The target is extradiol ring-cleavage dioxygenase class III enzyme subunit B domain-containing protein.

Target sequence: MFPSLFISHGSPTLALEPGESGPALAQLAASLPRPRAIVMVSAHWESHELIVNGNPQPETWHDFGGFAAELFAMQYPAPGLPELTRTIVELLTANGLPARIDSRRPFDHGVWVPLSLMYPQADIPVVQVSLPSRQGPALQTQVGRALAGLREQGVLVIGSGSITHNLYDLDWSAAPDRVEPWAAEFRDWIIDKLQSNDEAALHHYRTQAPHAVRAHPSDEHLLPLYFARGAGGAFSIAYQGFTMGALGMDIYRFD

Starting nanobody, numbered sequentially along the chain: QVQLVESGGGMVQPGGSLRLSCAASGFTDDDRFESWVRRAPGKGPEWVSTIEDVEGVADYADSVKGRFTISRDNAKNTLYLQMNSLKPEDTALYYCAKHDRQDGVRKYYWGQGTQVTVSS

Here is the predicted structure of the unmutated complex.
Amino acid sequence: MFPSLFISHGSPTLALEPGESGPALAQLAASLPRPRAIVMVSAHWESHELIVNGNPQPETWHDFGGFAAELFAMQYPAPGLPELTRTIVELLTANGLPARIDSRRPFDHGVWVPLSLMYPQADIPVVQVSLPSRQGPALQTQVGRALAGLREQGVLVIGSGSITHNLYDLDWSAAPDRVEPWAAEFRDWIIDKLQSNDEAALHHYRTQAPHAVRAHPSDEHLLPLYFARGAGGAFSIAYQGFTMGALGMDIYRFD
Amino acid sequence: QVQLVESGGGMVQPGGSLRLSCAASGFTDDDRFESWVRRAPGKGPEWVSTIEDVEGVADYADSVKGRFTISRDNAKNTLYLQMNSLKPEDTALYYCAKHDRQDGVRKYYWGQGTQVTVSS
């Protein structure tokens, strides 16, 4: 049975300058059996309804601006898997979570950047599920639970976001080991509640966690954590770190 | 297209108050998180406050907690920053900031800023 993973995917430059988290992603991937497919929720596909990517060959979308030309030349030509797309829609529907298929969507960088470091051959099929952001953590937990059985069928389930994400509060010149105390306090609170399996506290993070709004002015980068936790079992930490003082790079497992 | 316009700045003595406004237009409802950021003379940008639109919870930089209050009037599509007990250290150009997805690309937007000067 595969774990589910929460991955902090960093800025798009992670693909070119992997720091410490890039090798951590590669080592994590190497420690797992080869998956039959990957199912992924990214912070960068927000929707009101659940939508499942049915594109058999998604293009690589460079859904960012103002970065080096090398990033815009990168390709991650992993195929989709439309039969798995249909299975996912059936599982979601059976759990009271109506969903539809989009057969044309490309992969955003929240998908292809971390996968380019984990599975550089781009030969494992990937199916992306959209994020109904601003509808709360409980919905994402439910989506994760609806897909949990896929882990017994050779599927690696991934939530791609960031443990902290306030782009107005980064120090691009920070020393590599600089960590802002408020970012660490938020991350440590989340880890404490994950370790104690305190779902009620986790679902009310906006009011209970220190610095919750500072860490996530909008919720789209944290919500994939709840998807991954809902799909998986026992929590453990694969990697912890920060870049630019306050951009969280943590990677978690749910076995 | 998208536009943010800050107003309400000015000169005030220490201990005084100001209320900043930020009028937004051209954004979609899906991009409703909003922040205040400031830049003091000779310094880089400093995050001041954010209000999130799901539960209405706000957060503040430590330097302004208890003195500043962020709020939003959705009917007017306007963000506010009430600044009380102003100190010389609060002297800065204040911007409102917002993101949007245009043509499939996430972009971050800033207004022109409004100057706040706190001096005796």

All structures and binding outcomes here are computed predictions, not measurements.

The first step is V54E, and the predicted complex is looser than with the starting design. In CDR2, V54 rests against target R134. Glutamate gives up that contact and sits near target D219, where like charges may repel.

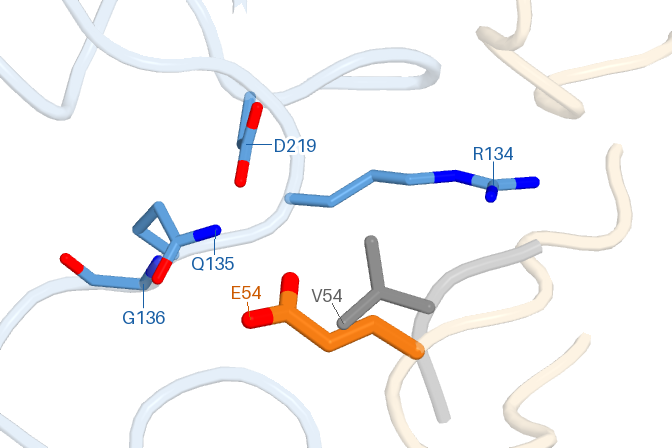
V54E near target R134 and D219, with the old side chain gray, the new one orange and target residues blue. Only one of the repeated predictions is pictured each time, with dashes for its possible hydrogen bonds; only those that persist from model to model count as bonds in the text.

Taken together, R32A, T50V, G104Q and Y108E appear to strongly disfavor predicted binding. V50 keeps threonine's contacts with target V213 and P217, and Q104 gains packing against target W61. However, E108 loses target L167, binder E52 loses its salt bridge to target R206, and binder D59 its hydrogen bond to the target R214 backbone. No single edit can be blamed.

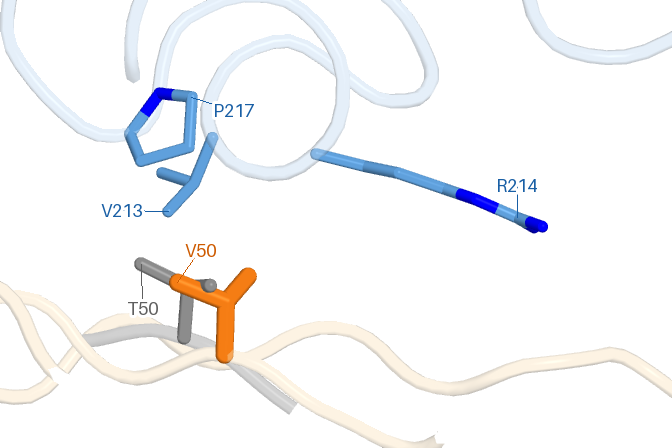
T50V beside target V213, R214 and P217.

A97M reads as a loss for predicted binding. Both side chains, at the base of CDR3, touch target Y168, but with methionine, binder S35 and V37 no longer do. The longer side chain probably crowds the space around this tyrosine.

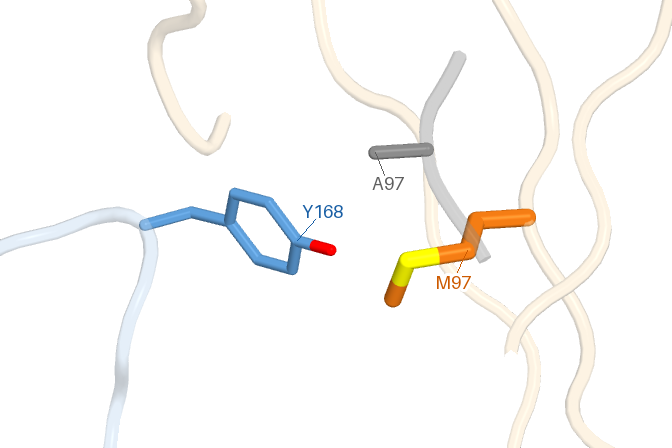
A97M beside target Y168.

The D29W variant is predicted to bind about as well as the best design so far. In CDR1, D29 only grazes target R134, whereas tryptophan lies against target E46, S47 and H48. The added contact brings no evident benefit, and D29 stays.

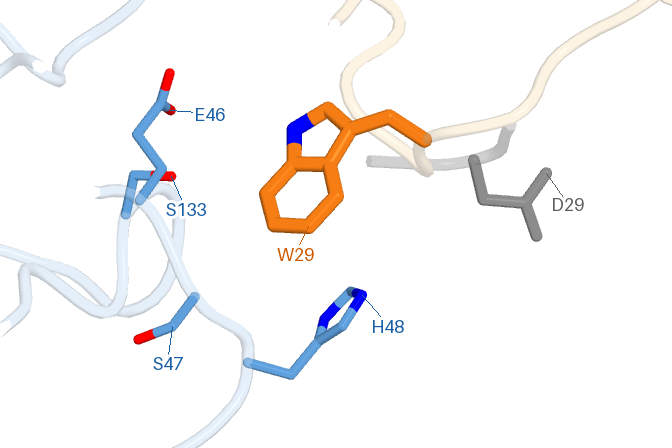
D29W near target E46, S47 and H48, with the old binder laid onto the new pose.

The variant with D29Q, E52M, D59Y and V105Y looks like a far worse binder in the prediction. It has no reliable placement, so its contacts are unknown. Previously, E52 paired with target R206 and D59 hydrogen-bonded to the target R214 backbone, while D29 and V105 were peripheral. Removing the CDR2 carboxylates is a plausible cause, though not isolated.

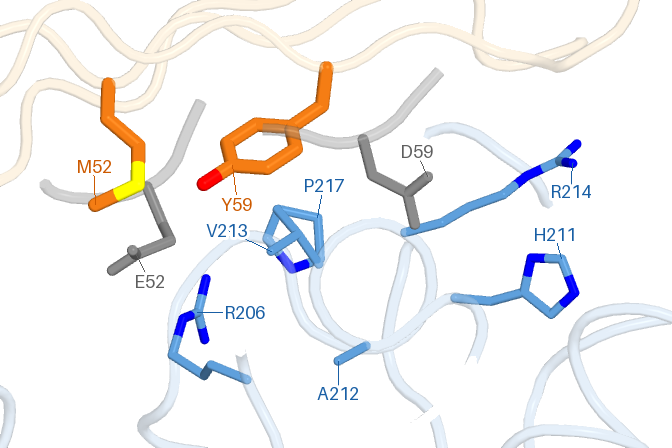
D59Y and E52M near target R206, V213 and R214.

With E52W, the modelled complex is likely looser than with the best design so far, still the starting sequence. Tryptophan stays against target R206 but forfeits the salt bridge and the contact with target V213. Elsewhere, binder D29 replaces D53 as the partner of target R134, while binder S35 and Y108 lose target Y168 and L167, respectively. The bulky ring may disturb the wider fit.

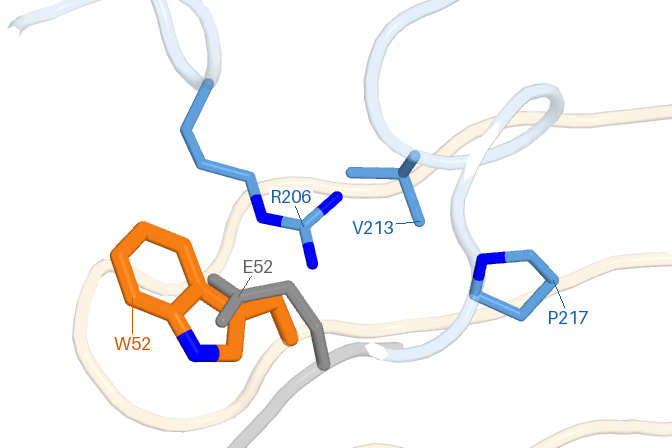
E52W beside target R206, V213 and P217.

Taken on its own, T50F is predicted to strongly disfavor binding. T50 in CDR2 nestles against target V213 and P217, and with phenylalanine the binder cannot be placed with confidence. The site probably lacks room for an aromatic ring.

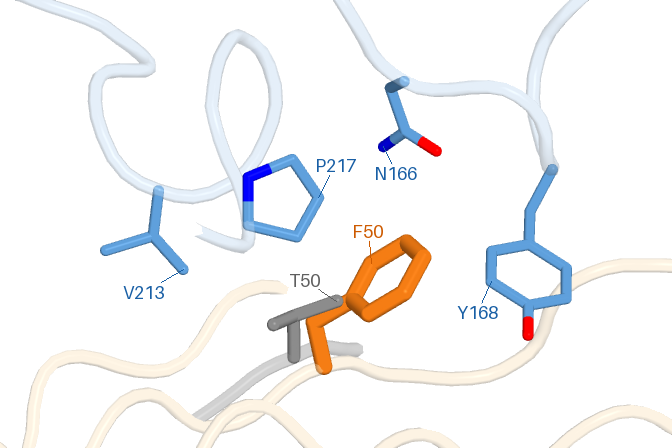
T50F among target N166, Y168, V213 and P217.

Y108F amounts to a loss for computed binding. In CDR3, Y108 contacts target L167 and Y168, while phenylalanine keeps only Y168. Binder S35 also loses target Y168, and binder E52 its salt bridge to target R206. The hydroxyl may help seat the binder, although no hydrogen bond to the target accounts for this.

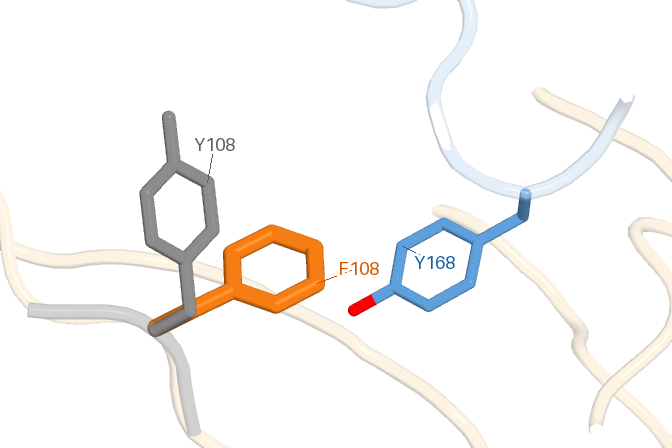
Y108F beside target Y168, with the old binder laid onto the new pose.

The variant carrying S35L, D53Y, E55S and A58M is expected to be a much weaker binder. No dependable bound arrangement emerges. Leucine may crowd target Y168, which the small S35 touched, and Y53 cannot keep aspartate's salt bridge to target R134. E55 and A58 had only glancing contacts, but the effects cannot be separated.

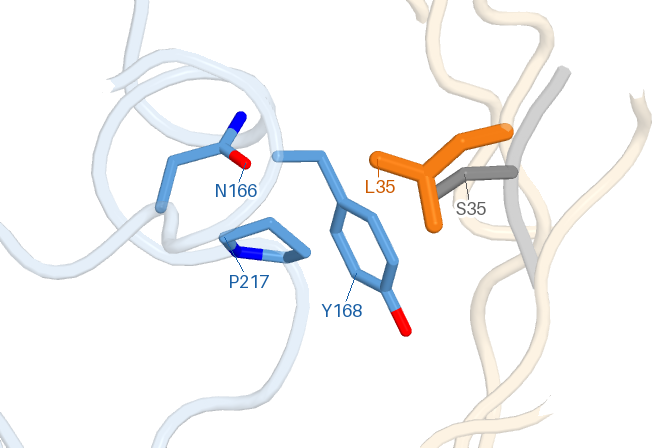
S35L near target N166, Y168 and P217.

The V57L variant looks like a better binder than the best design so far in the prediction, and it is carried forward. This CDR2 side chain moves from target V213 to target R206, against which binder E52 stops packing. Leucine's longer reach may let it cover the nonpolar stem of this helical arginine.

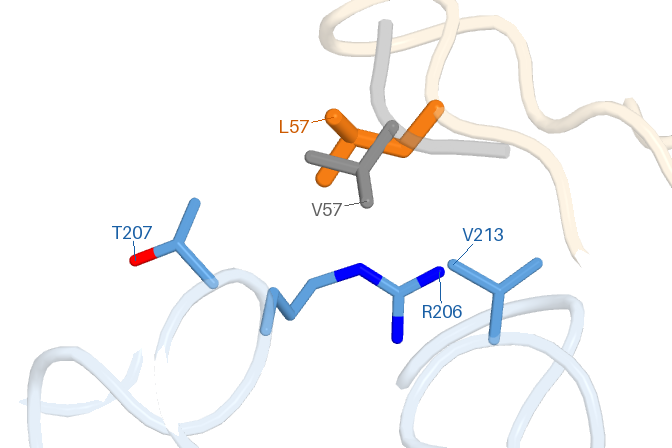
V57L beside target R206, T207 and V213.

With E52D added, the predicted complex is looser than with V57L alone. The shorter acid trades contact with target V213 for a salt bridge to target R206. Meanwhile, binder F33, V54 and V105 lose their packing against target Y168, R134 and D63, respectively. The charge pair apparently does not make up for these losses.

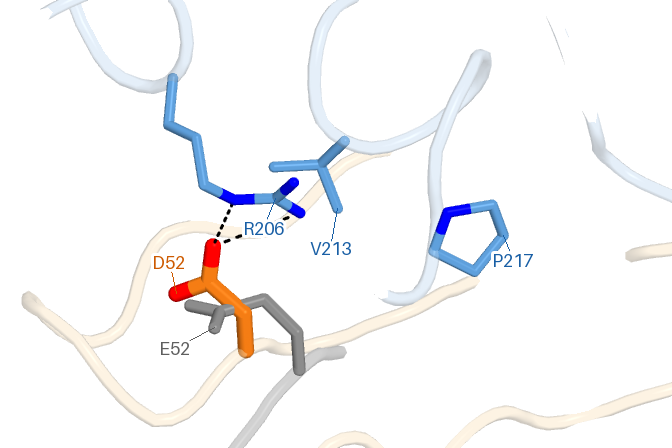
E52D beside target R206, V213 and P217.

As a group, D31T, F33Y, V54E and G104N appear to favor predicted binding, and all join V57L in the best design so far. T31 gives up a hydrogen bond to target S133 and a salt bridge to target R134, but removes a negative charge near target E46 and E220. Binder D30 now pairs with target R134 and binder R32 with target E46, suggesting a better charge match for CDR1. Y33 keeps target P217 and S218, although it and binder Y108 lose target Y168. N104 packs against target W61, which glycine hardly reached. No edit can take sole credit, and V54E, unfavorable alone earlier, may simply be tolerated here.

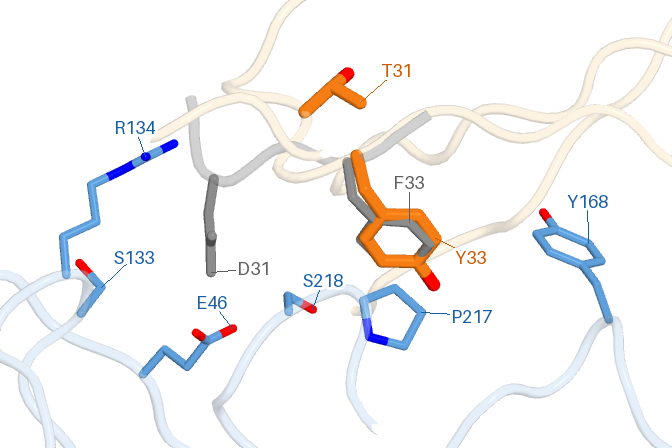
F33Y and D31T near target E46, R134, Y168, P217 and S218.

The combination of T50S, L57V, Y108V and Y109F is a large loss for predicted binding. S50 still touches target P217, V57 meets target T207 and V213, and position 109 still makes no lasting contact. V108, however, loses target L167. The binder shifts, and its R32 loses the salt bridge to target E46, though new contacts form elsewhere. Shrinking several interface side chains at once may unseat it.

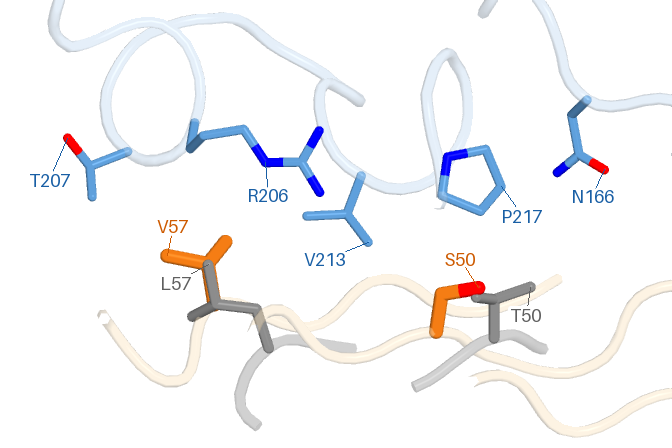
L57V and T50S near target R206, T207, V213 and P217.

The variant with T31K, Y33K, D103I and N104Y is computed to bind far more weakly than the best design so far. Its position on the target is uncertain. The edits remove the ring that lay against target P217 and S218, enlarge the residue at target W61, and add positive charge near target R134. Any of these could contribute.

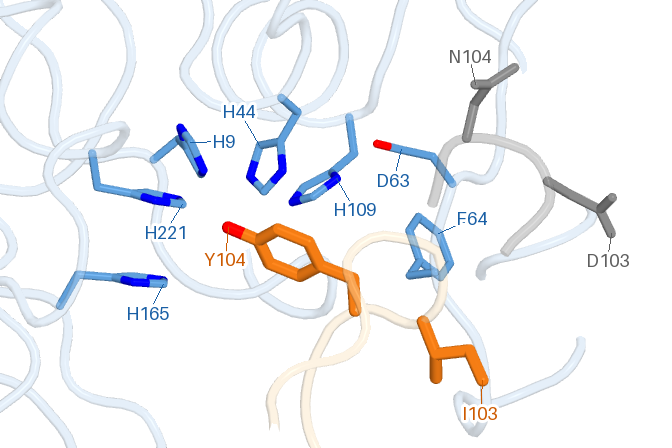
N104Y and D103I near target D63, F64 and several histidines, with the variant laid onto the earlier design's pose.

The D103N variant looks like a worse binder in the prediction. Either side chain at this CDR3 position only brushes target W61, so local contacts do not explain the result. Farther away, binder D30 loses its salt bridge to target R134, while binder Y33 gains contact with target Y168.

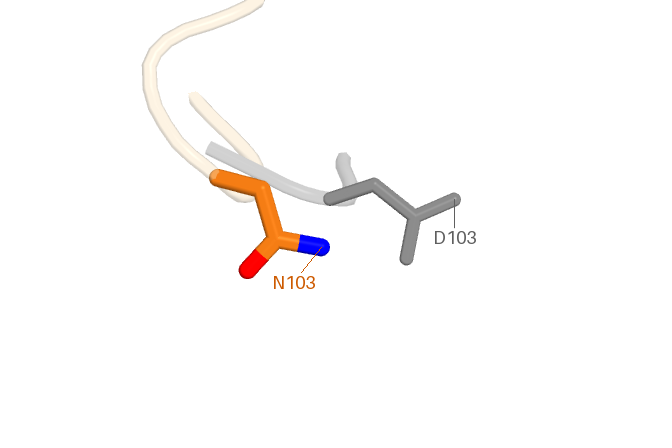
D103N, with no target residue close enough to be drawn.

With Y33H, the modelled complex is likely looser than with the best design so far. Histidine keeps target P217 but loses S218, suggesting that the smaller ring covers this loop less well. A new backbone hydrogen bond between binder T31 and target R134, and renewed contact between binder Y108 and target Y168, evidently do not compensate.

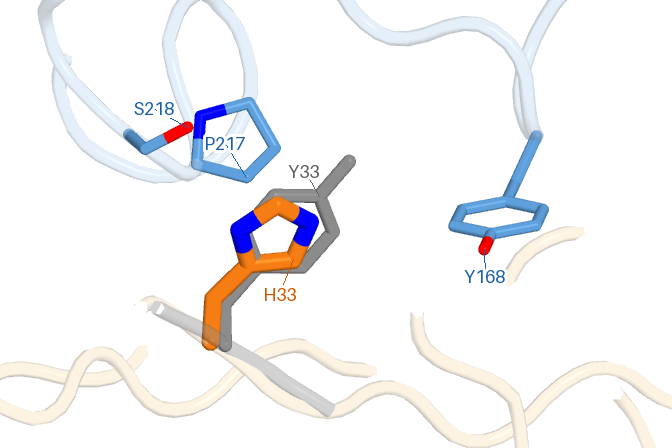
Y33H beside target Y168, P217 and S218.

The best design overall carries D31T, F33Y, V54E, V57L and G104N. It is predicted to bind far better than the start, with a confidently modelled interface.

Final sequence: QVQLVESGGGMVQPGGSLRLSCAASGFTDDTRYESWVRRAPGKGPEWVSTIEDEEGLADYADSVKGRFTISRDNAKNTLYLQMNSLKPEDTALYYCAKHDRQDNVRKYYWGQGTQVTVSS

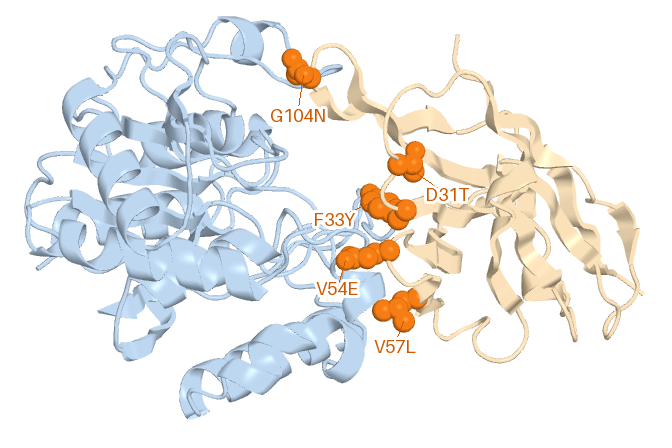
The final complex, with the target pale blue, the binder pale orange and side chains that differ from the start as orange spheres.

For this target, the predictions favor a binder that surrounds target Y168 with small side chains at 35 and 97 and the hydrophobic framework residues V37, W47 and W110. They favor tyrosine at binder 108 against target L167, and a large aromatic ring at 33 over target P217 and S218. In CDR2, the preferred set is a compact T50, glutamate at 52, leucine at 57, and D59 hydrogen-bonded to the target R214 backbone. Complementary charges complete the interface: binder D30 and D53 meet target R134, while binder R32, R101 and R106 face the acidic patch of target E46, D219 and E220. Binder N104 and V105 cover target W61.

The predictions disfavor bulky replacements at binder 50, 52 and 97, shortening E52, histidine at 33, and neutralizing D103. Every variant that replaces Y108 also fares worse. An added contact or salt bridge is no guarantee of better predicted binding, especially when packing around target Y168 is lost in exchange.